The binder covered a largely helical surface of its target, a HigA family addiction module antidote protein from Alphaproteobacteria. There, acidic and hydrophobic side chains lay side by side, bordered by loops.

Target sequence: MISADHKRCPTHPGELLRDDILPCMDYSKTQLAKMLGISRQHFYDILNEKKPVSAPVAVRLGKMFGNGSLFWIRMQGAHDAWHAEREIDVSQAPTLDVA

Starting nanobody (VHH): QLQLVESGGGLVQAGGSMRLSCAASGTGSLTLVGWHRQAPGKQRELVARILYDKGKLDDSVKGRFTISRDNTKNTVYLQMNSLKVEDTAVYYCAALTLSPDSDVGRTFYWGQGTQVTVSS

Structure prediction before any mutation:
């Protein structure tokens, strides 16, 4: 279950890349953007958490780091769900009895 | 589940050397590992990290400390040389696996810590 009870905002993949991964690497942001198949500006937008990691980018990240696309997609999804759950009015969405 | 065990801490005289070990057990690989330290009354600070075989050291310890790994033992080492009294702290290793784990965001697995005391 995606944790809506999370007291802190789940990590955006851009934060992990910016703060934890890139500092250990010797590639420029231009080189990394090329590896990801996106513009340098698009890569900066991901790192600054302005744009999500899309499925195509997640596939390349998953290959580059050997951890698969699903790692990246789930991290982005958890971040986005946390925000959506706090912003979206669900008063008109019933809980269904599906048991 | 990844469990981390630090070892190698103790008492050492200033100018001395010590090697800390961070061994992983359970499932998962040590892909991104950091050594952190917390001195009395201070916040925990990052000292060194290693991603695969590429290590980086904080400027405060550059030239004195070295970080390395032995993949055959699933262990990361922090070699500390020319130790100073200000290096006294509890040292923690932390790991972030980049392996597929559908339920984990940016969550570090932390060891229990090992005390390093540098006497003058």

All structures and outcomes here were computed rather than measured. Numbering runs sequentially along each chain, without an antibody scheme. Each variant came from the parent sequence, the best design so far. Substituted residues belong to the binder's three binding loops, CDR1 to CDR3, and the residues they touch belong to the target.

## Variant 1

Arg49 to Lys and Lys56 to Leu in CDR2 accompanied Ser99 to Arg in CDR3. The starting design had no reliable pose, so its contacts were unknown. Once scored, the substitutions were predicted to be inconsequential and were dropped. The pose remained uncertain.

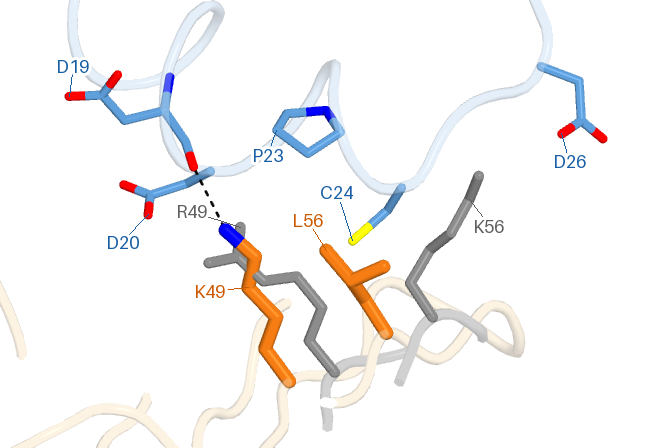
Arg49 to Lys and Lys56 to Leu (old side chains gray, new orange), near target Asp20, Cys24 and Asp26 (blue). Dashes in these pictures mark polar contacts in a single prediction; a bond that most other predictions lack is treated as absent in the text.

## Variant 2

Lys54 to Ser in CDR2 and Ser102 to Asp in CDR3 also replaced residues with unknown contacts. With both in place, the binder was predicted to match the parent sequence, which was retained. No dependable pose emerged.

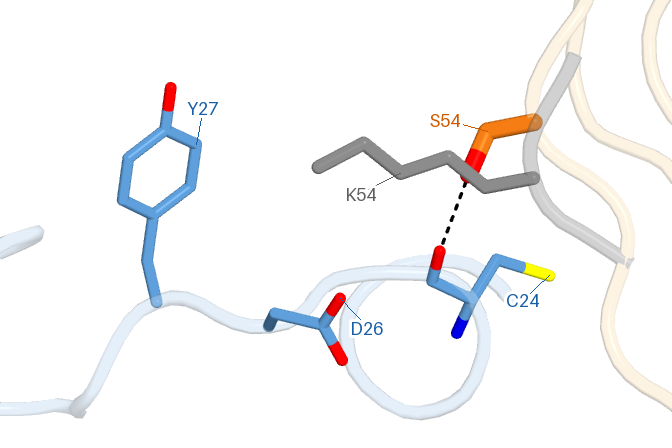
Lys54 to Ser, near target Cys24, Asp26 and Tyr27.

## Variant 3

CDR3, still without defined contacts, received Leu98 to Ile, Ser102 to Phe and Arg106 to Gln. This variant was expected to bind worse and was discarded. Without a trustworthy pose, contacts could not explain why.

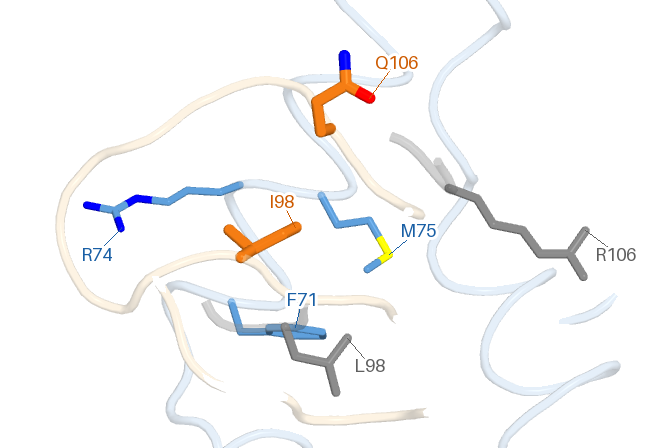
Leu98 to Ile and Arg106 to Gln, near target Phe71, Arg74 and Met75, with the old binder overlaid on the new pose.

## Variant 4

Tyr52 to Arg in CDR2 came with Gly105 to Leu in CDR3; neither old residue had known partners. The computed verdict was beneficial, and this became the parent sequence. A credible pose appeared, with Arg52 hydrogen-bonding to the Phe65 backbone and Leu105 resting against Pro10. Arginine offers several hydrogen-bond donors and leucine adds nonpolar surface that glycine lacks, so either might have anchored the binder.

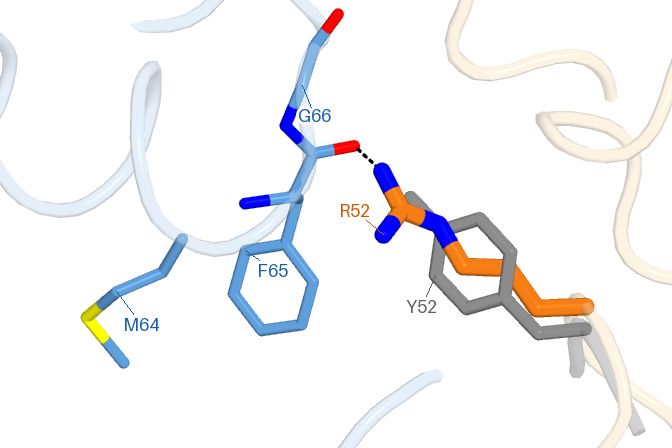
Tyr52 to Arg, near target Met64, Phe65 and Gly66.

## Variant 5

Lys54 to Ser was paired with Pro100 to Thr in CDR3. Lys54 had grazed Cys24, while Pro100 had contacted Asn67 and made a backbone hydrogen bond to Arg74. With these substitutions, the modelled binder equalled the parent sequence, which stayed. Ser54 hydrogen-bonded to the Cys24 backbone and Thr100 kept the Arg74 bond, but lost packing against Asn67 and Met75 may have cancelled any gain.

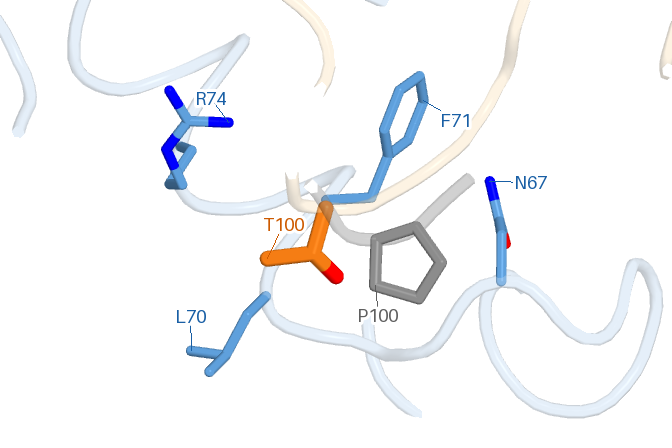
Pro100 to Thr, near target Asn67, Phe71 and Arg74.

## Variant 6

Lys56 to Asn accompanied Phe108 to Arg in CDR3. Lys56 had contacted Cys24 and salt-bridged Asp26; Phe108 had brushed Asp20. Predicted binding was about equal, and neither substitution was kept. Asn56 hydrogen-bonded to the Pro23 backbone and Arg108 salt-bridged Asp20, but binder Arg106 lost Thr11 and Glu15, suggesting an even trade.

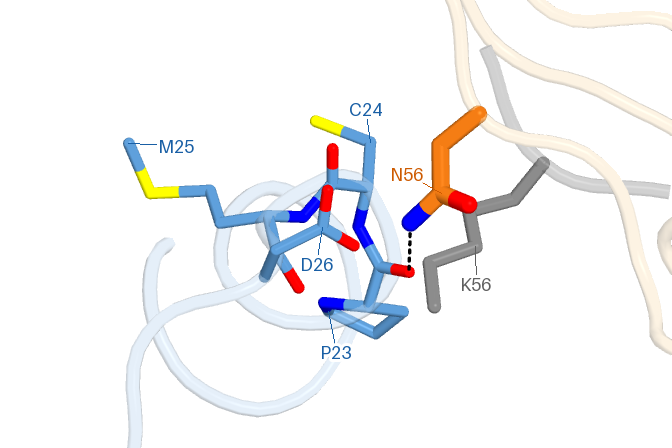
Lys56 to Asn, near target Pro23, Cys24 and Asp26.

## Variant 7

CDR3 received Val104 to Ile and Arg106 to Ser. Val104 had lain against Arg74, Met75 and Ala78, while Arg106 had salt-bridged Glu15 and Asp20 and made a backbone hydrogen bond to Thr11. Scoring predicted a detrimental effect, and the pair was dropped. The pose became unreliable, plausibly because short, neutral serine cannot replace those salt bridges, although the bulkier isoleucine may have contributed.

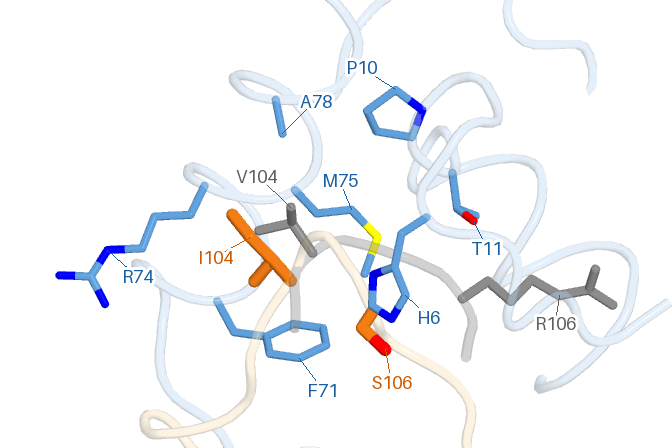
Val104 to Ile and Arg106 to Ser, near target Thr11, Met75 and Ala78.

## Variant 8

Leu51 to Glu in CDR2 joined Ser99 to Thr and Pro100 to Met. Leu51 had nestled against Ile21 and Cys24, Ser99 had grazed Phe71, and Pro100 had met Asn67 and Arg74. With all three, the binder fell far below the parent sequence in the prediction and was discarded. No reliable pose remained. Placing a charge against hydrophobic residues was a plausible cause, though it was not tested alone.

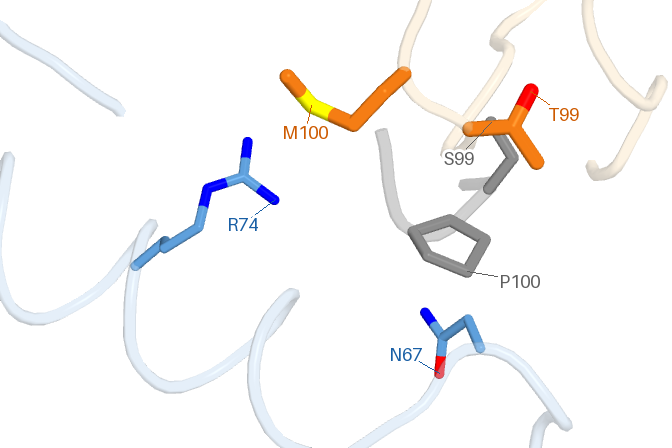
Pro100 to Met and Ser99 to Thr, overlaid on the earlier pose near target Asn67 and Arg74.

## Variant 9

In CDR3, Leu96 to His and Ser99 to Asp replaced residues touching Asp20 and, faintly, Phe71. The variant was expected to bind about equally and was not adopted. His96 leaned on Phe71, perhaps offsetting losses that included the salt bridge from binder Arg49 to Asp20.

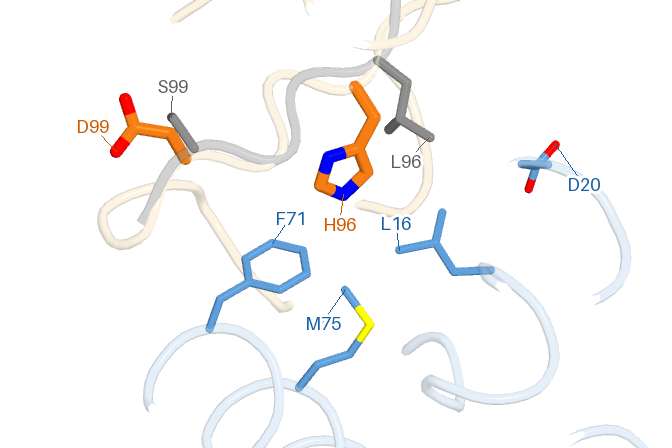
Leu96 to His and Ser99 to Asp, near target Leu16, Asp20 and Phe71.

## Variant 10

Val104 to Ala came with Phe108 to Gly. The valine had contacted Arg74, Met75 and Ala78; the phenylalanine had skimmed Asp20. The computed verdict was detrimental, so the parent sequence stood. The pose became uncertain, possibly because alanine offered less packing or glycine loosened the loop.

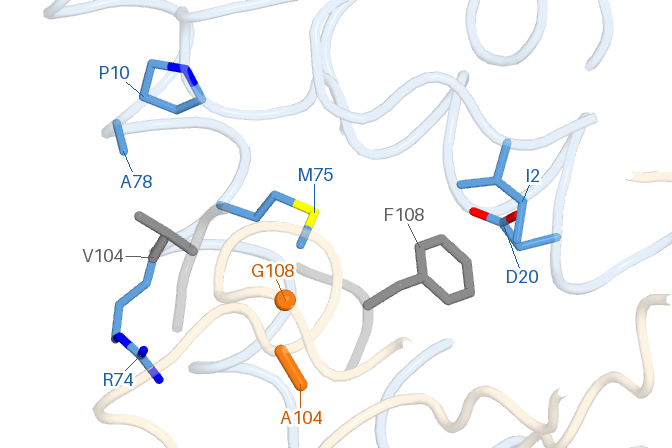
Val104 to Ala and Phe108 to Gly, overlaid on the earlier pose near target Asp20, Met75 and Ala78.

## Variant 11

CDR2 received Lys54 to Asn and Lys56 to Asp. Both lysines had reached Cys24, and Lys56 had paired with Asp26. With these in place, the binder was predicted to outperform the parent sequence and replaced it. Asn54 only grazed Cys24, Asp56 lay against Pro23 and Cys24, and binder Arg49 also reached Pro23. Closer packing may have outweighed the lost salt bridge.

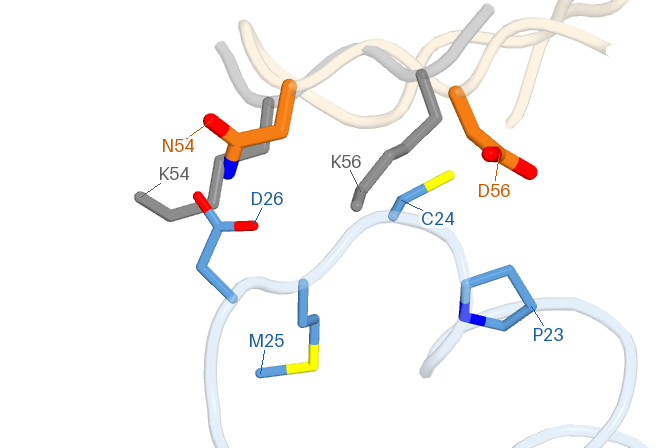
Lys56 to Asp and Lys54 to Asn, near target Pro23, Cys24 and Asp26.

## Variant 12

Gly55 to Thr in CDR2 joined Pro100 to Ser and Asp103 to Pro in CDR3. Gly55 had lacked a steady partner, Pro100 had met Asn67 and Arg74, and Asp103 had brushed His6 and Met75. Predicted binding improved, and all three were carried forward. Thr55 and Ser100 made only glancing contacts, while Pro103 settled against Phe71, Arg74 and Met75, taking over from binder Ser102 and Val104. Proline probably suited this largely nonpolar patch better than aspartate, though its contribution was not isolated.

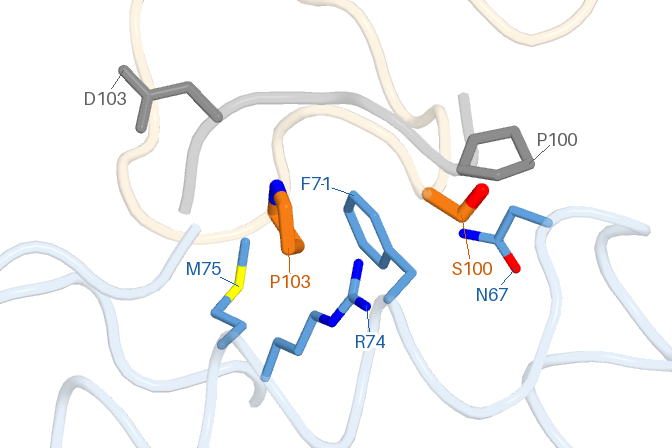
Asp103 to Pro and Pro100 to Ser, near target Phe71, Arg74 and Met75, with the old binder overlaid on the new pose.

## Variant 13

Leu32 to Ile in CDR1 accompanied Ser99 to Arg. Leu32 had contacted Asp20, and Ser99 had skimmed Phe71. Scoring predicted a benefit, making this the parent sequence. Ile32 reached both Asp20 and Ile21, and Arg99 hydrogen-bonded to the Gly66 backbone. Isoleucine's different branching or arginine's reach could have helped.

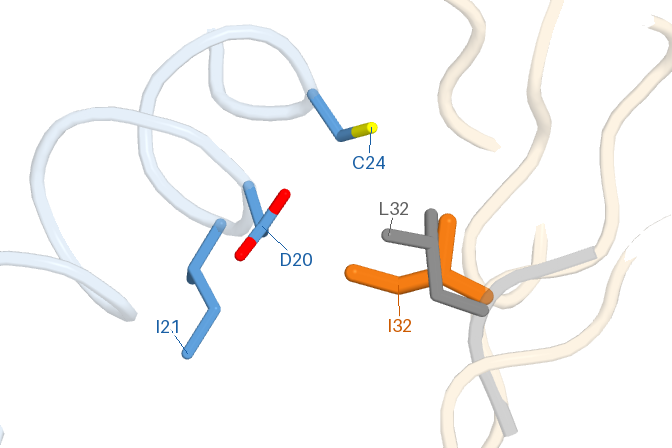
Leu32 to Ile, near target Asp20, Ile21 and Cys24.

## Variant 14

Gly28 to Glu in CDR1 came with Arg106 to Glu. Gly28 had no steady partner, while Arg106 had engaged Thr11, Glu15 and Asp20. With both glutamates, the modelled binder greatly underperformed the parent sequence and was dropped. Neither made a lasting contact, and binder Val104 and Leu105 lost their holds on Thr11 and Pro10. The target's acidic pair probably repelled Glu106.

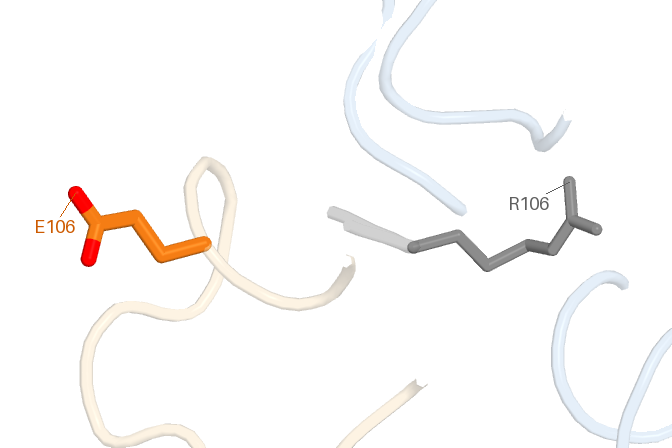
Arg106 to Glu, with the old binder overlaid on the new pose and no target residue drawn.

## Variant 15

CDR3 received Val104 to Asp, Arg106 to Glu and Thr107 to Val. Val104 had contacted Pro10, Thr11 and Ala78, Arg106 had bridged the acidic pair, and Thr107 had no regular partner. The variant was expected to bind far worse and was discarded. In a shifted pose, Val107 met Phe71, but Asp104 merely brushed Arg74 and Glu106 held nothing, again suggesting charge repulsion.

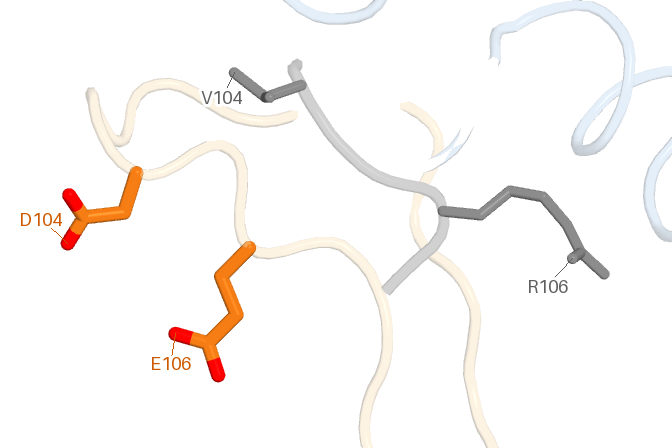
Arg106 to Glu and Val104 to Asp, with the old binder overlaid on the new pose and no target residue drawn.

## Variant 16

Val104 to Asp and Arg106 to Glu recurred as a pair, replacing the same contacts around target Thr11. The computed verdict was strongly detrimental, and the parent sequence stood. The pose shifted and neither acid found a steady partner, so the previous large loss had not required Val107.

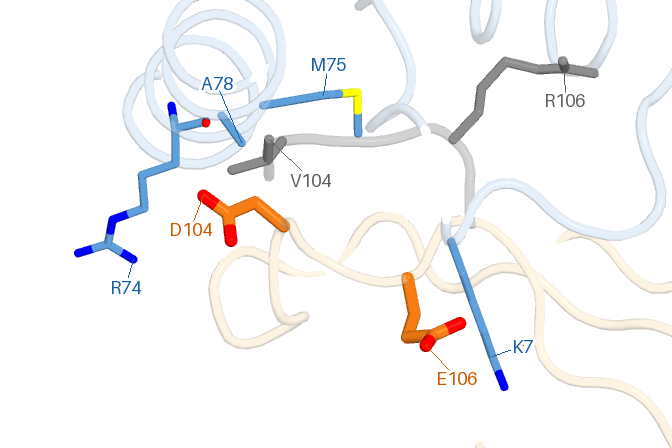
Arg106 to Glu and Val104 to Asp, near target Arg74, Met75 and Ala78, with the old binder overlaid on the new pose.

## Variant 17

Ser29 to Thr, at a CDR1 position without steady contacts, accompanied Arg106 to Glu, at the position bridging Glu15 and Asp20. With these in place, the binder was predicted to trail the parent sequence by far and was rejected. Neither new residue engaged the target, and binder Pro103 lost Phe71 and Arg74, suggesting that the disturbance spread along CDR3.

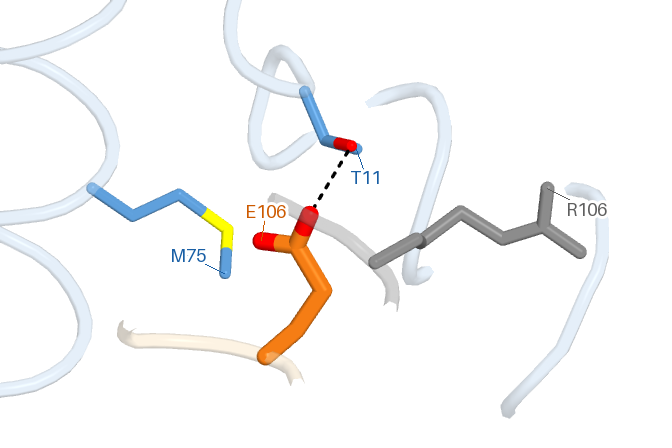
Arg106 to Glu, near target Thr11 and Met75, with the old binder overlaid on the new pose.

## Variant 18

Leu57 to Tyr in CDR2 joined Arg106 to Glu. Leu57 had no stable contact, while Arg106 had held Thr11 and the acidic pair. Predicted binding was far worse, and the variant was dropped. No credible pose remained. Charge reversal at 106, shared with the preceding large losses, was the likeliest cause.

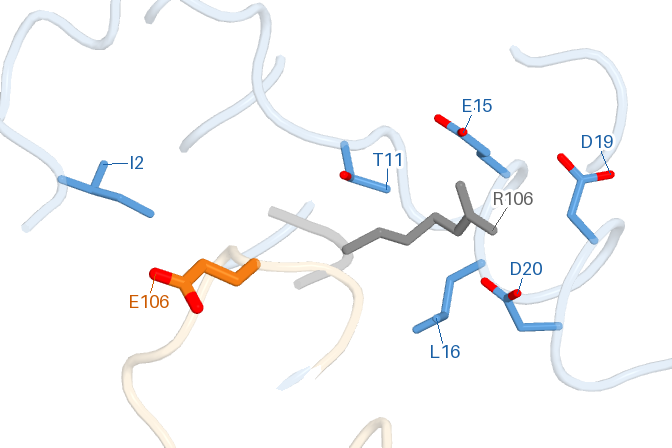
Arg106 to Glu, overlaid on the earlier pose near target Thr11, Glu15 and Asp20.

## What the predictions favored

Variant 13 was the best design, predicted to be far better than the start, with moderate confidence in its interface. It carried Leu32 to Ile, Tyr52 to Arg, Lys54 to Asn, Gly55 to Thr, Lys56 to Asp, Ser99 to Arg, Pro100 to Ser, Asp103 to Pro and Gly105 to Leu.

Final sequence: QLQLVESGGGLVQAGGSMRLSCAASGTGSLTIVGWHRQAPGKQRELVARILRDNTDLDDSVKGRFTISRDNTKNTVYLQMNSLKVEDTAVYYCAALTLRSDSPVLRTFYWGQGTQVTVSS

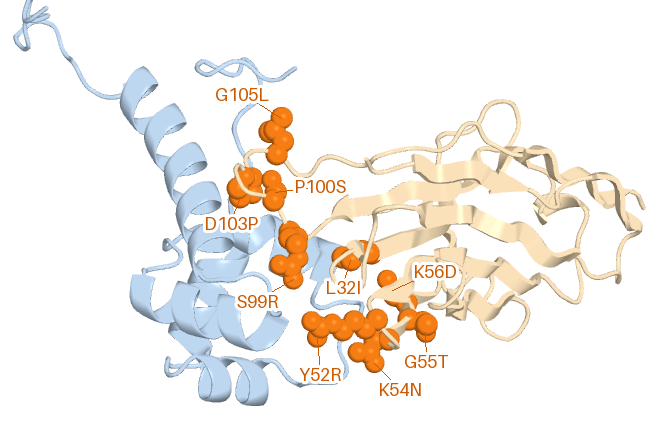
The final complex, with the target pale blue, the binder pale orange and side chains differing from the start as orange spheres.

Because substitutions always came in groups, individual preferences remained inferences. The predictions most clearly favored a long, positive side chain at binder position 106, facing target Glu15 and Asp20. Beside it, they favored nonpolar residues: Pro103 against Phe71 and Met75, Val104 against Pro10 and Ala78, and Leu105 against Pro10.

Elsewhere, aliphatic side chains at binder positions 32, 51, 96 and 98 covered target Leu16, Asp20, Ile21 and Cys24. Binder Arg49 salt-bridged Asp20, Arg52 and Arg99 reached the target backbone, and short polar residues at 54 and 56 fitted beside target Pro23 and Cys24.

The predictions disfavored variants that removed Arg106, above all for glutamate, as well as those that put an acid at 51 or 104 or shrank 104 and 108 together. New polar contacts were best judged against what the rest of the interface gave up.